A phenylalanine on one helix of the target, an HPt domain-containing protein from an unclassified Phycicoccus, lay among leucine and aromatic side chains from a 75-residue minibinder. The binder's second and third helices covered this ring and reached across to a neighbouring glycine-rich stretch.

Target sequence: MPTDPDRAAAGGDGAKAPMDAVMAAFRDRARDTNLARVEVIEEALGHLQRGVLREEARLTARRAAHSLVGSAGTFGMREASELGRSLEAILDDATGAVGPQVRAGRGLEVVTRLRVALGGSGGSGGSDGSGAPNRPGGGSDSW

Starting binder: PSKKILEKLYKKVAKKLKKKMPNISPEELEKHVKFFKALVERAIEINKKLFDDDDDYDFEWLEDFADYFVDYVSN

Predicted starting complex, target first:
Amino acid sequence: MPTDPDRAAAGGDGAKAPMDAVMAAFRDRARDTNLARVEVIEEALGHLQRGVLREEARLTARRAAHSLVGSAGTFGMREASELGRSLEAILDDATGAVGPQVRAGRGLEVVTRLRVALGGSGGSGGSDGSGAPNRPGGGSDSW
Amino acid sequence: PSKKILEKLYKKVAKKLKKKMPNISPEELEKHVKFFKALVERAIEINKKLFDDDDDYDFEWLEDFADYFVDYVSN
């Protein structure tokens, strides 16, 4: 039996429902904005790995990570926000105790986890076990 | 965030809404700005509970909210 209309009218709380709807719409927009921020961060980490990260690009990527922390936090994406703080720290590390290649490698692993946390199911490798019979040790990048 | 930064943000939203909806009544405009203020206050409160907000004097992500809200109201 569906909900009695009299009961629904008596129990309505309209102010909270509109806020939740707006926040849900914002979450979708923010996800796209934050995925673009991840691209900026990833590019900077690639340059760091190759030893060619310029200071301007480092600061831009750090700022993107900082903004991602706040945006993701707003929508309760705690893991994404924490991963953003880790990237912020990696981009801020001036000590040199760990070489830039190792730091960049760690950052790129965080980026992979961050994309998943933001709800980007980037990989589409959903195979249900039907193996392709003809990939003997090879190769792939020519495909 | 300082009161001055937030007031600039709210004025920017009001200006953008007027531009997109030139026939909007002052009462309806005020209602939308009040709702946006409540939305921003909720966002700040959520972030306070998760993280120390005293470290974040760059609120670029709140500017994103202004654009999202104007699009949401005027779609």

That phenylalanine was target F26, and the neighbouring stretch ran from G70 to G76. Each mutant was compared with the parent sequence, meaning the best design up to that point. Every structure and outcome here reflects a computational prediction of the interface, and none was measured in a laboratory.

The first mutant carried I46T, at a helix 2 isoleucine that rested against target T74. The call on predicted binding: about the same. The threonine still touched T74, although binder N47 lost its hydrogen bond to that residue. A smaller branched side chain apparently served about as well here, and the parent sequence stayed as it was.

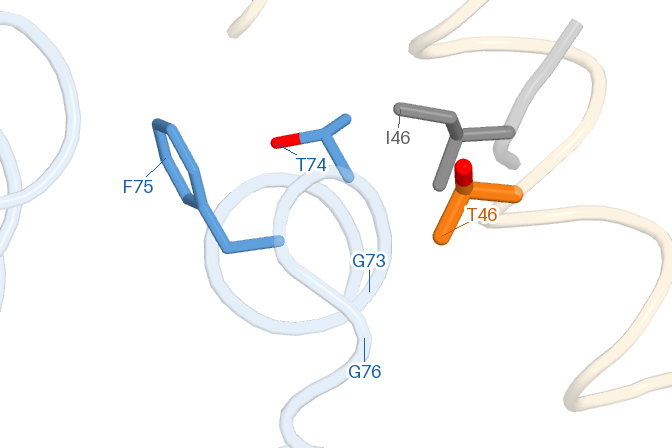
I46T beside target G73, T74, F75 and G76, with the old side chain in gray, the new one in orange and the target residues in blue. In every panel, a dashed line is a polar contact in that particular model; the text counts only contacts that most of the models share.

R42N and N47D came together in helix 2. Binder R42 had lain against target M19 and formed a salt bridge with D20, while binder N47 had hydrogen-bonded to target T74 and the backbone of G70. This mutant was predicted to bind far less strongly than the parent sequence. It could not be placed reliably on the target. Losing the salt bridge or adding a carboxylate near the target backbone could each have contributed.

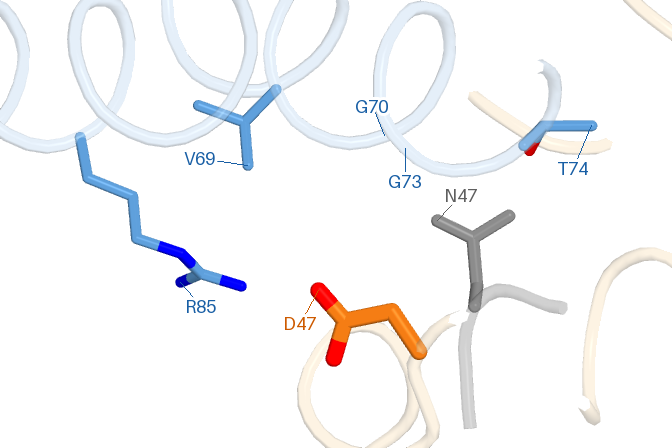
N47D, one edit of the pair, with target V69, G70, G73, T74 and R85.

D56S changed a binder loop aspartate that only grazed target H66. Were the binder to take it on, the expected result would be essentially no change in binding. The serine made no lasting contact with the target, which suggested that the aspartate had contributed little. The edit was not kept.

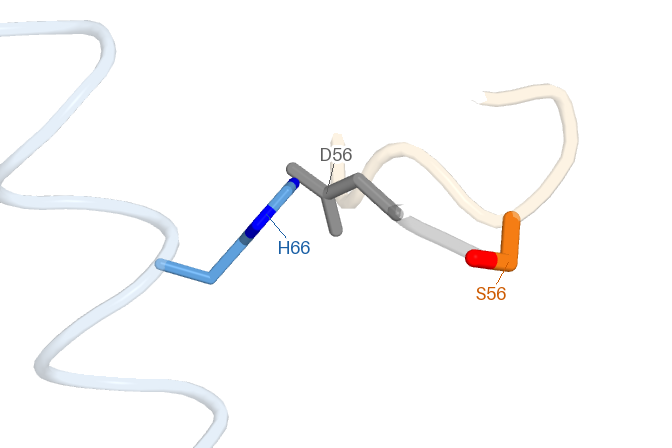
D56S shown with target H66.

A43L enlarged a helix 2 alanine that just reached target T74. The computed verdict: far worse. The leucine touched target M23, T74 and F75, but binder F65 lost its contact with T74. The larger side chain probably intruded on space that F65 needed, showing how new contacts can come at the expense of existing packing.

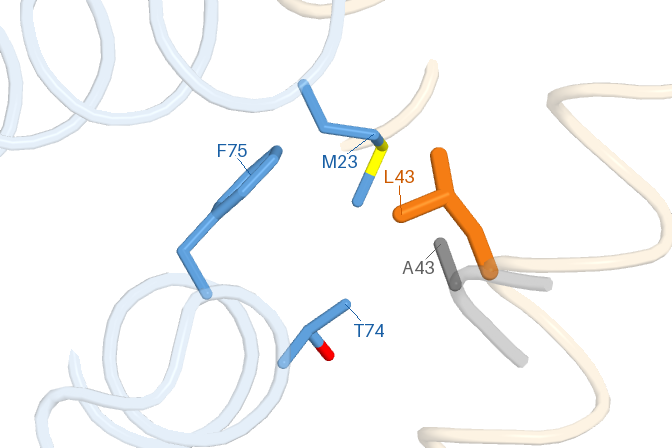
A43L with target M23, T74 and F75.

L50V shortened a helix 2 leucine that lay over target G73. The mutant was predicted to bind more strongly than the parent sequence. Valine kept the G73 contact, and binder F65 lost its contact with target T74, so the contacts did not explain the gain. A compact side chain may have sat more easily against the exposed backbone of a glycine. L50V was carried forward.

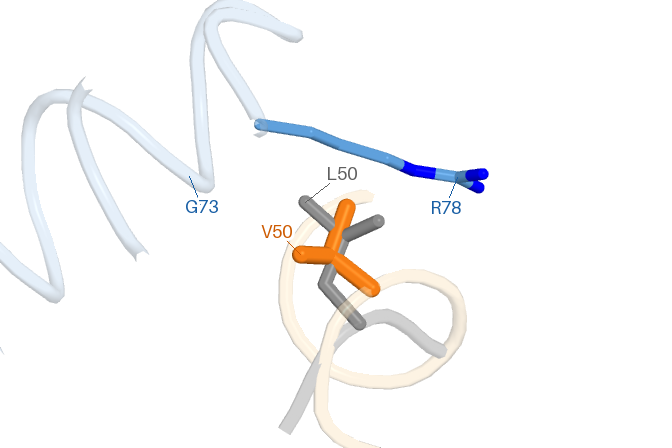
L50V with target G73 and R78.

Y68I replaced a helix 3 tyrosine that packed against target F26, R29 and A30 and hydrogen-bonded to T33. Adopting it would, by the prediction, bring a large loss of binding. Isoleucine retained the packing partners but not the hydrogen bond, and binder Y72 traded target A25 for F26. The flat ring, its hydroxyl or both seemed to matter.

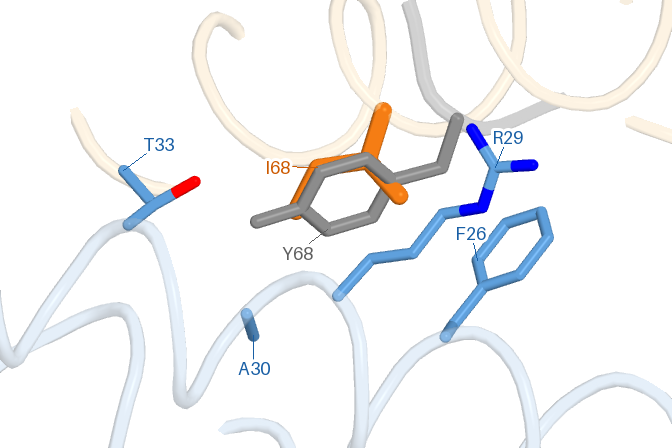
Y68I with target F26, R29, A30 and T33.

Y68R put arginine in place of the same tyrosine, between target F26, R29, A30 and T33. The call on modelled binding: far worse. No dependable bound arrangement emerged. A flexible, positively charged side chain was plausibly a poor substitute for a ring in a partly hydrophobic site bordered by target R29.

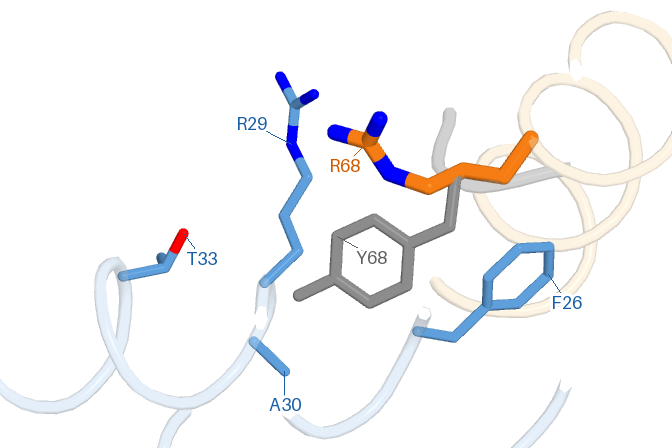
Y68R with target F26, R29, A30 and T33.

D64R reversed the charge of a helix 3 aspartate that formed a salt bridge with target R37. The mutant was computed to bind far more weakly than the parent sequence, and its position on the target was uncertain. The likely cause was that an attraction had become a repulsion between arginines.

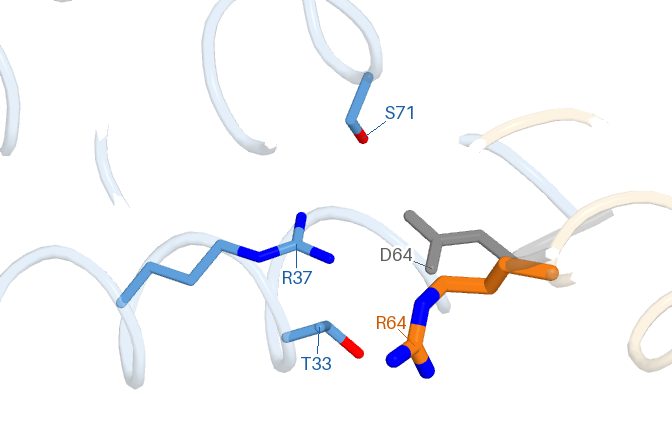
D64R with target T33, R37 and S71.

The next mutant combined A43S, at the helix 2 alanine that brushed target T74, with D71W, at a helix 3 aspartate salt-bridged to target R29. With both edits, binding would be expected to stay about the same. The serine hydrogen-bonded to T74, and the tryptophan lay against R29 in place of the salt bridge. Both may have been harmless, or a gain may have offset a loss. Neither was retained.

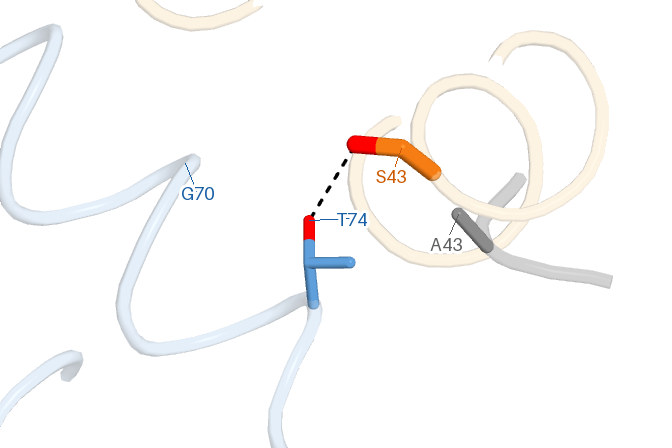
A43S with target G70 and T74.

Y68W offered a larger ring where the binder's tyrosine had touched target F26, R29 and A30 and bonded to T33. The predicted outcome: worse. Tryptophan kept the packing but lacked the T33 hydrogen bond. The loss was smaller than with isoleucine or arginine, suggesting that an aromatic ring did part of the job and that tyrosine's size or hydroxyl did the rest.

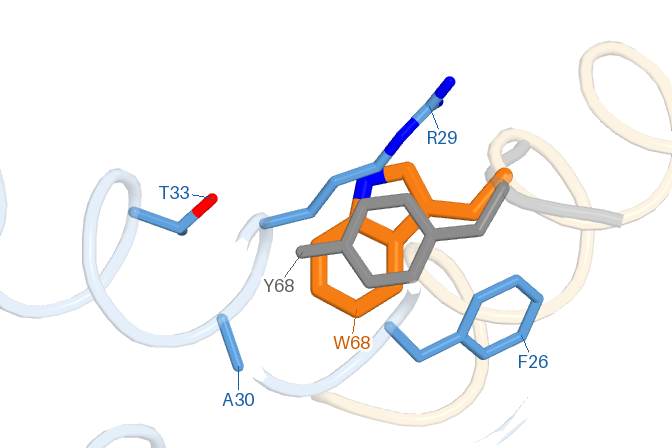
Y68W with target F26, R29, A30 and T33, the old binder overlaid on the new pose.

N47D was then made alone, at the helix 2 asparagine that hydrogen-bonded to target T74. The mutant bound less strongly than the parent sequence in the prediction. The aspartate touched target G73 instead, the binder shifted, and binder F35, I46 and F51 each lost some packing. Unlike asparagine, a charged aspartate side chain cannot donate a hydrogen bond, which probably made it a poor partner for the oxygen atoms here.

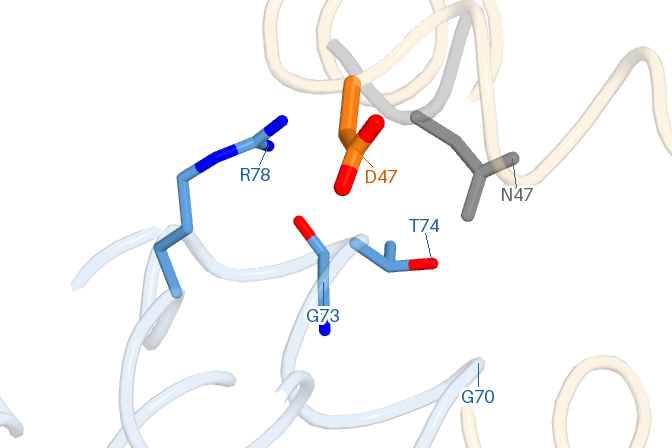
N47D with target G70, G73, T74 and R78.

A38P in helix 2 was paired with E60D in helix 3. The alanine had only skimmed target M19, and the glutamate had scarcely reached target R63 and S67. Were the binder to take on both, the predicted result would be an improvement in binding. Proline remained at the fringe of M19, while the aspartate formed a salt bridge with R63 and binder Y57 gained packing against target H66 and V69. The bridge was a plausible cause, but neither edit was tested alone. Both entered the parent sequence.

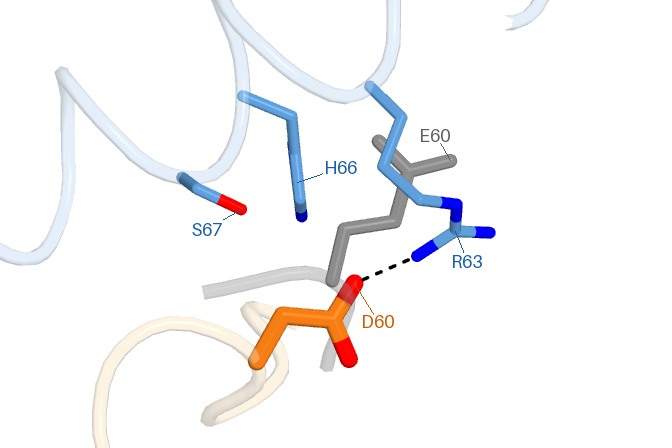
E60D with target R63, H66 and S67.

K31D and Y57F followed. Binder K31, in helix 2, had no stable target contact, whereas loop residue Y57 touched target H66, V69, G70 and R85 and hydrogen-bonded to the backbones of H66 and G70. The computed call: far worse. The binder moved, and neither new residue held on to the target. The tyrosine hydroxyl may have anchored the loop, though the charge reversal at position 31 could also have contributed.

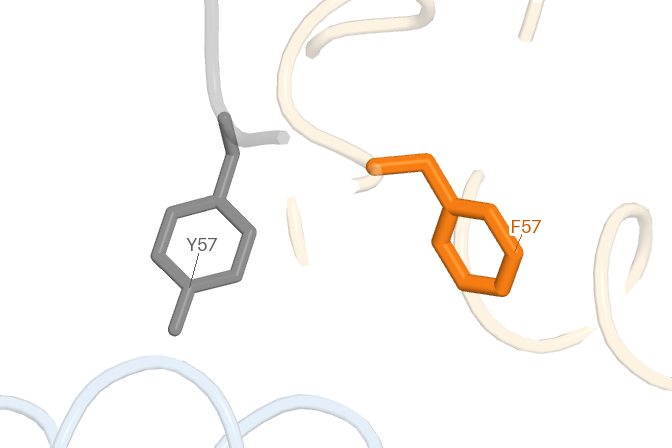
Y57F with the old binder overlaid on the new pose and no target residue near enough to draw.

L6V altered a helix 1 leucine that had no consistent contact with the target. This mutant was predicted to bind less strongly than the parent sequence. Valine made no steady contact either, yet the pose shifted, with binder Y57 losing its packing against target H66 and V69, and binder F51 leaving target G73. The effect was presumably indirect, perhaps through the way helix 1 supported the binding helices.

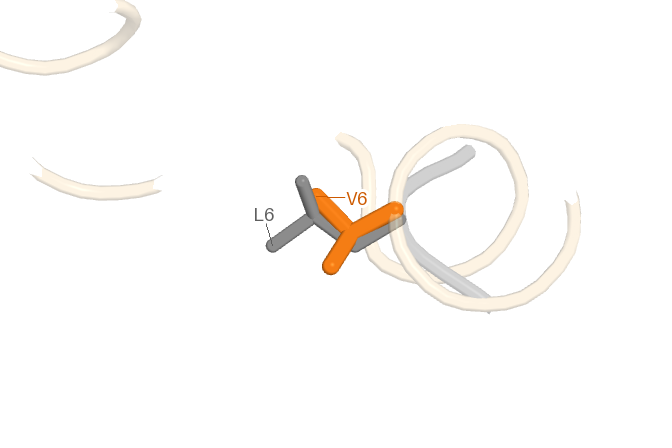
L6V, with no target residue close enough to appear.

E41K and N47R were both in helix 2, where the glutamate had no regular target partner and the asparagine hydrogen-bonded to target T74. Taking on the pair would be expected to improve binding. The arginine packed against T74 and hydrogen-bonded to both T74 and the target's G70 backbone. In a shifted pose, binder I46 moved from target T74 to F75, binder V50 reached target G76, and binder K49 made a backbone hydrogen bond with target R78, although binder D60 lost its bridge to target R63. A long hydrogen-bond donor seemed to suit this stretch, but its effect could not be separated from that of E41K. Both edits were carried forward.

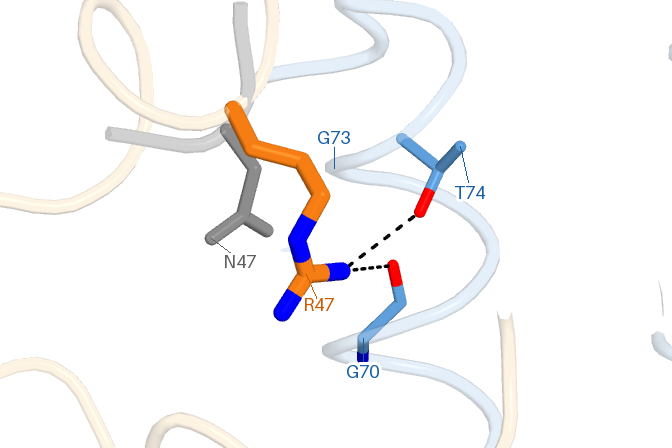
N47R with target G70, G73 and T74.

R42K exchanged the helix 2 arginine that leaned on target M19 and paired with D20. The call on predicted binding: no real difference. Lysine made only glancing contact with M19 and no salt bridge, so the bridge appeared dispensable, at least while the position stayed positive. The parent sequence kept its arginine.

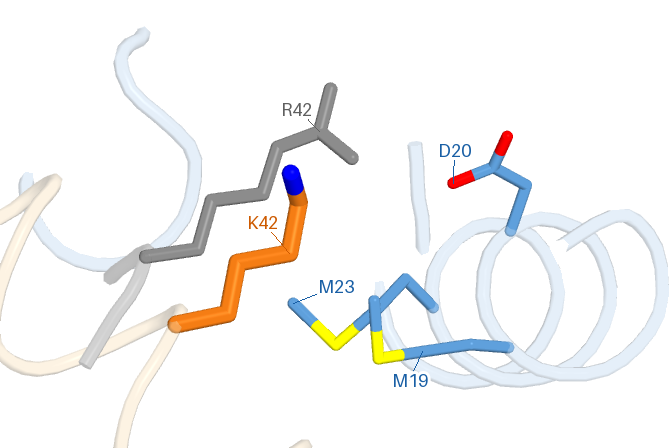
R42K with target M19, D20 and M23.

A43K placed lysine at the helix 2 alanine that lightly touched target T74. The mutant's modelled binding was far weaker than that of the parent sequence. Lysine contacted target M23, T74 and F75 and hydrogen-bonded to the T74 backbone, while binder F65 lost both T74 and F75. Since serine had been tolerated in a paired edit and leucine had not been tolerated alone, size was the likeliest shared problem.

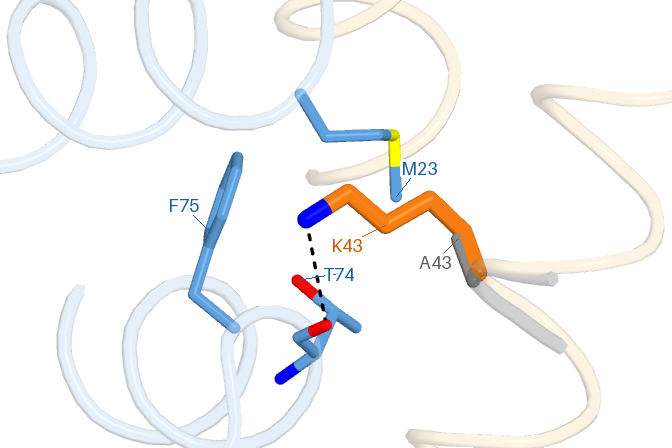
A43K with target M23, T74 and F75.

I46F changed the helix 2 isoleucine that now rested on target F75, and D56L changed the loop aspartate at the edge of target H66. Were the binder to acquire both, the computed result would be a large loss of binding. The phenylalanine touched target M23, F75 and G76, the leucine found no steady partner, and binder L39 came away from target F26. The ring may have crowded the interface, although a hydrophobic residue in the acidic loop could also have been costly.

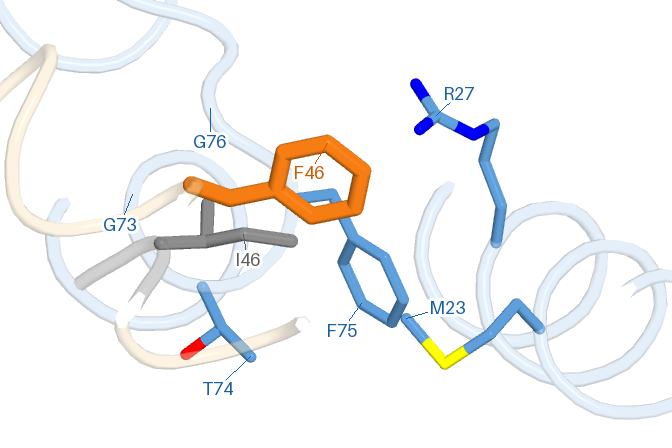
I46F with target M23, R27 and G73 through G76.

K49E in helix 2 came with F69M in helix 3. The lysine had made a backbone hydrogen bond with target R78, and the phenylalanine had lain against target F26. The predicted verdict: worse. Both contacts survived, but the binder shifted, and its I46, V50 and F65 lost target F75, G76 and M23, respectively. Flexible methionine may have supported the packing less well than a ring, though the edits were not tested separately.

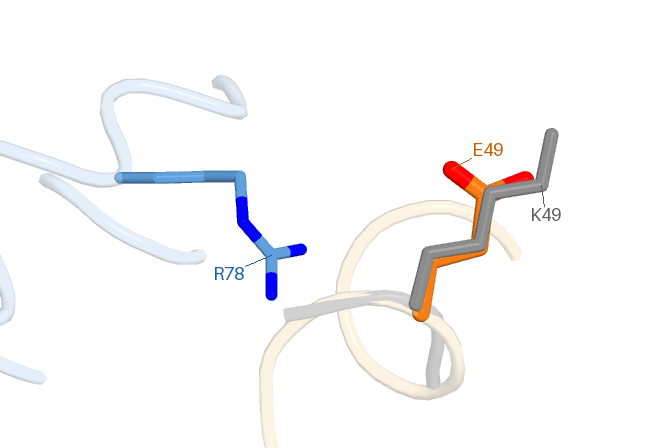
K49E with target R78.

The best design overall was therefore the parent sequence carrying A38P, E41K, N47R, L50V and E60D. It was predicted to bind far better than the starting binder, with a confidently modelled interface.

Final binder: PSKKILEKLYKKVAKKLKKKMPNISPEELEKHVKFFKPLVKRAIEIRKKVFDDDDDYDFDWLEDFADYFVDYVSN

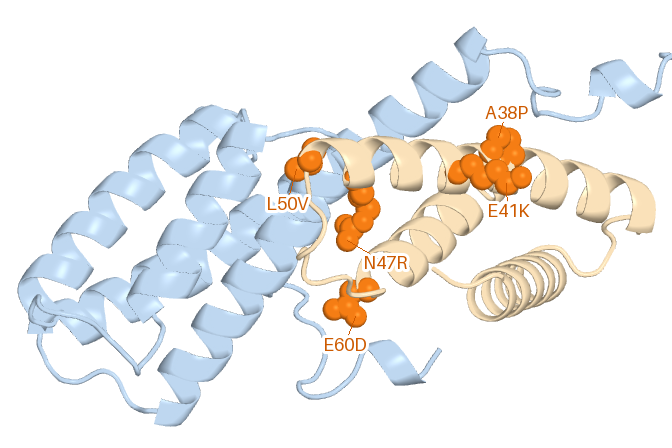
The whole final complex, with the target in pale blue, the binder in pale orange and the side chains that differ from the start as orange spheres.

The predictions favored a binder that covered the target's M19, V22, M23 and F26 with hydrophobic side chains, supplied here by binder F35, L39, F65, Y68, F69 and Y72. Tyrosine was the preferred residue at binder position 68, even though its hydrogen bond to target T33 was not evident in the final model. Along the target's glycine-rich stretch, the favored binder had a hydrogen-bond donor at 47, a compact valine at 50 and a modest branched side chain at 46, with aromatic F51 and W61 alongside. Position 43 did best when small, apparently leaving binder F65 room to reach target T74 and F75.

Around that core, the predictions favored keeping binder D64 and L6 and, on evidence from paired edits, Y57 and F69. Binder P38, K41 and D60 arrived in favorable pairs, so their individual worth remained unknown, while lysine at 42 or serine at 56 made little difference. The changes to avoid were bulk at 43 and possibly 46, a negative charge at 47, a positive charge at 64, and any of the tested replacements for the tyrosine at 68.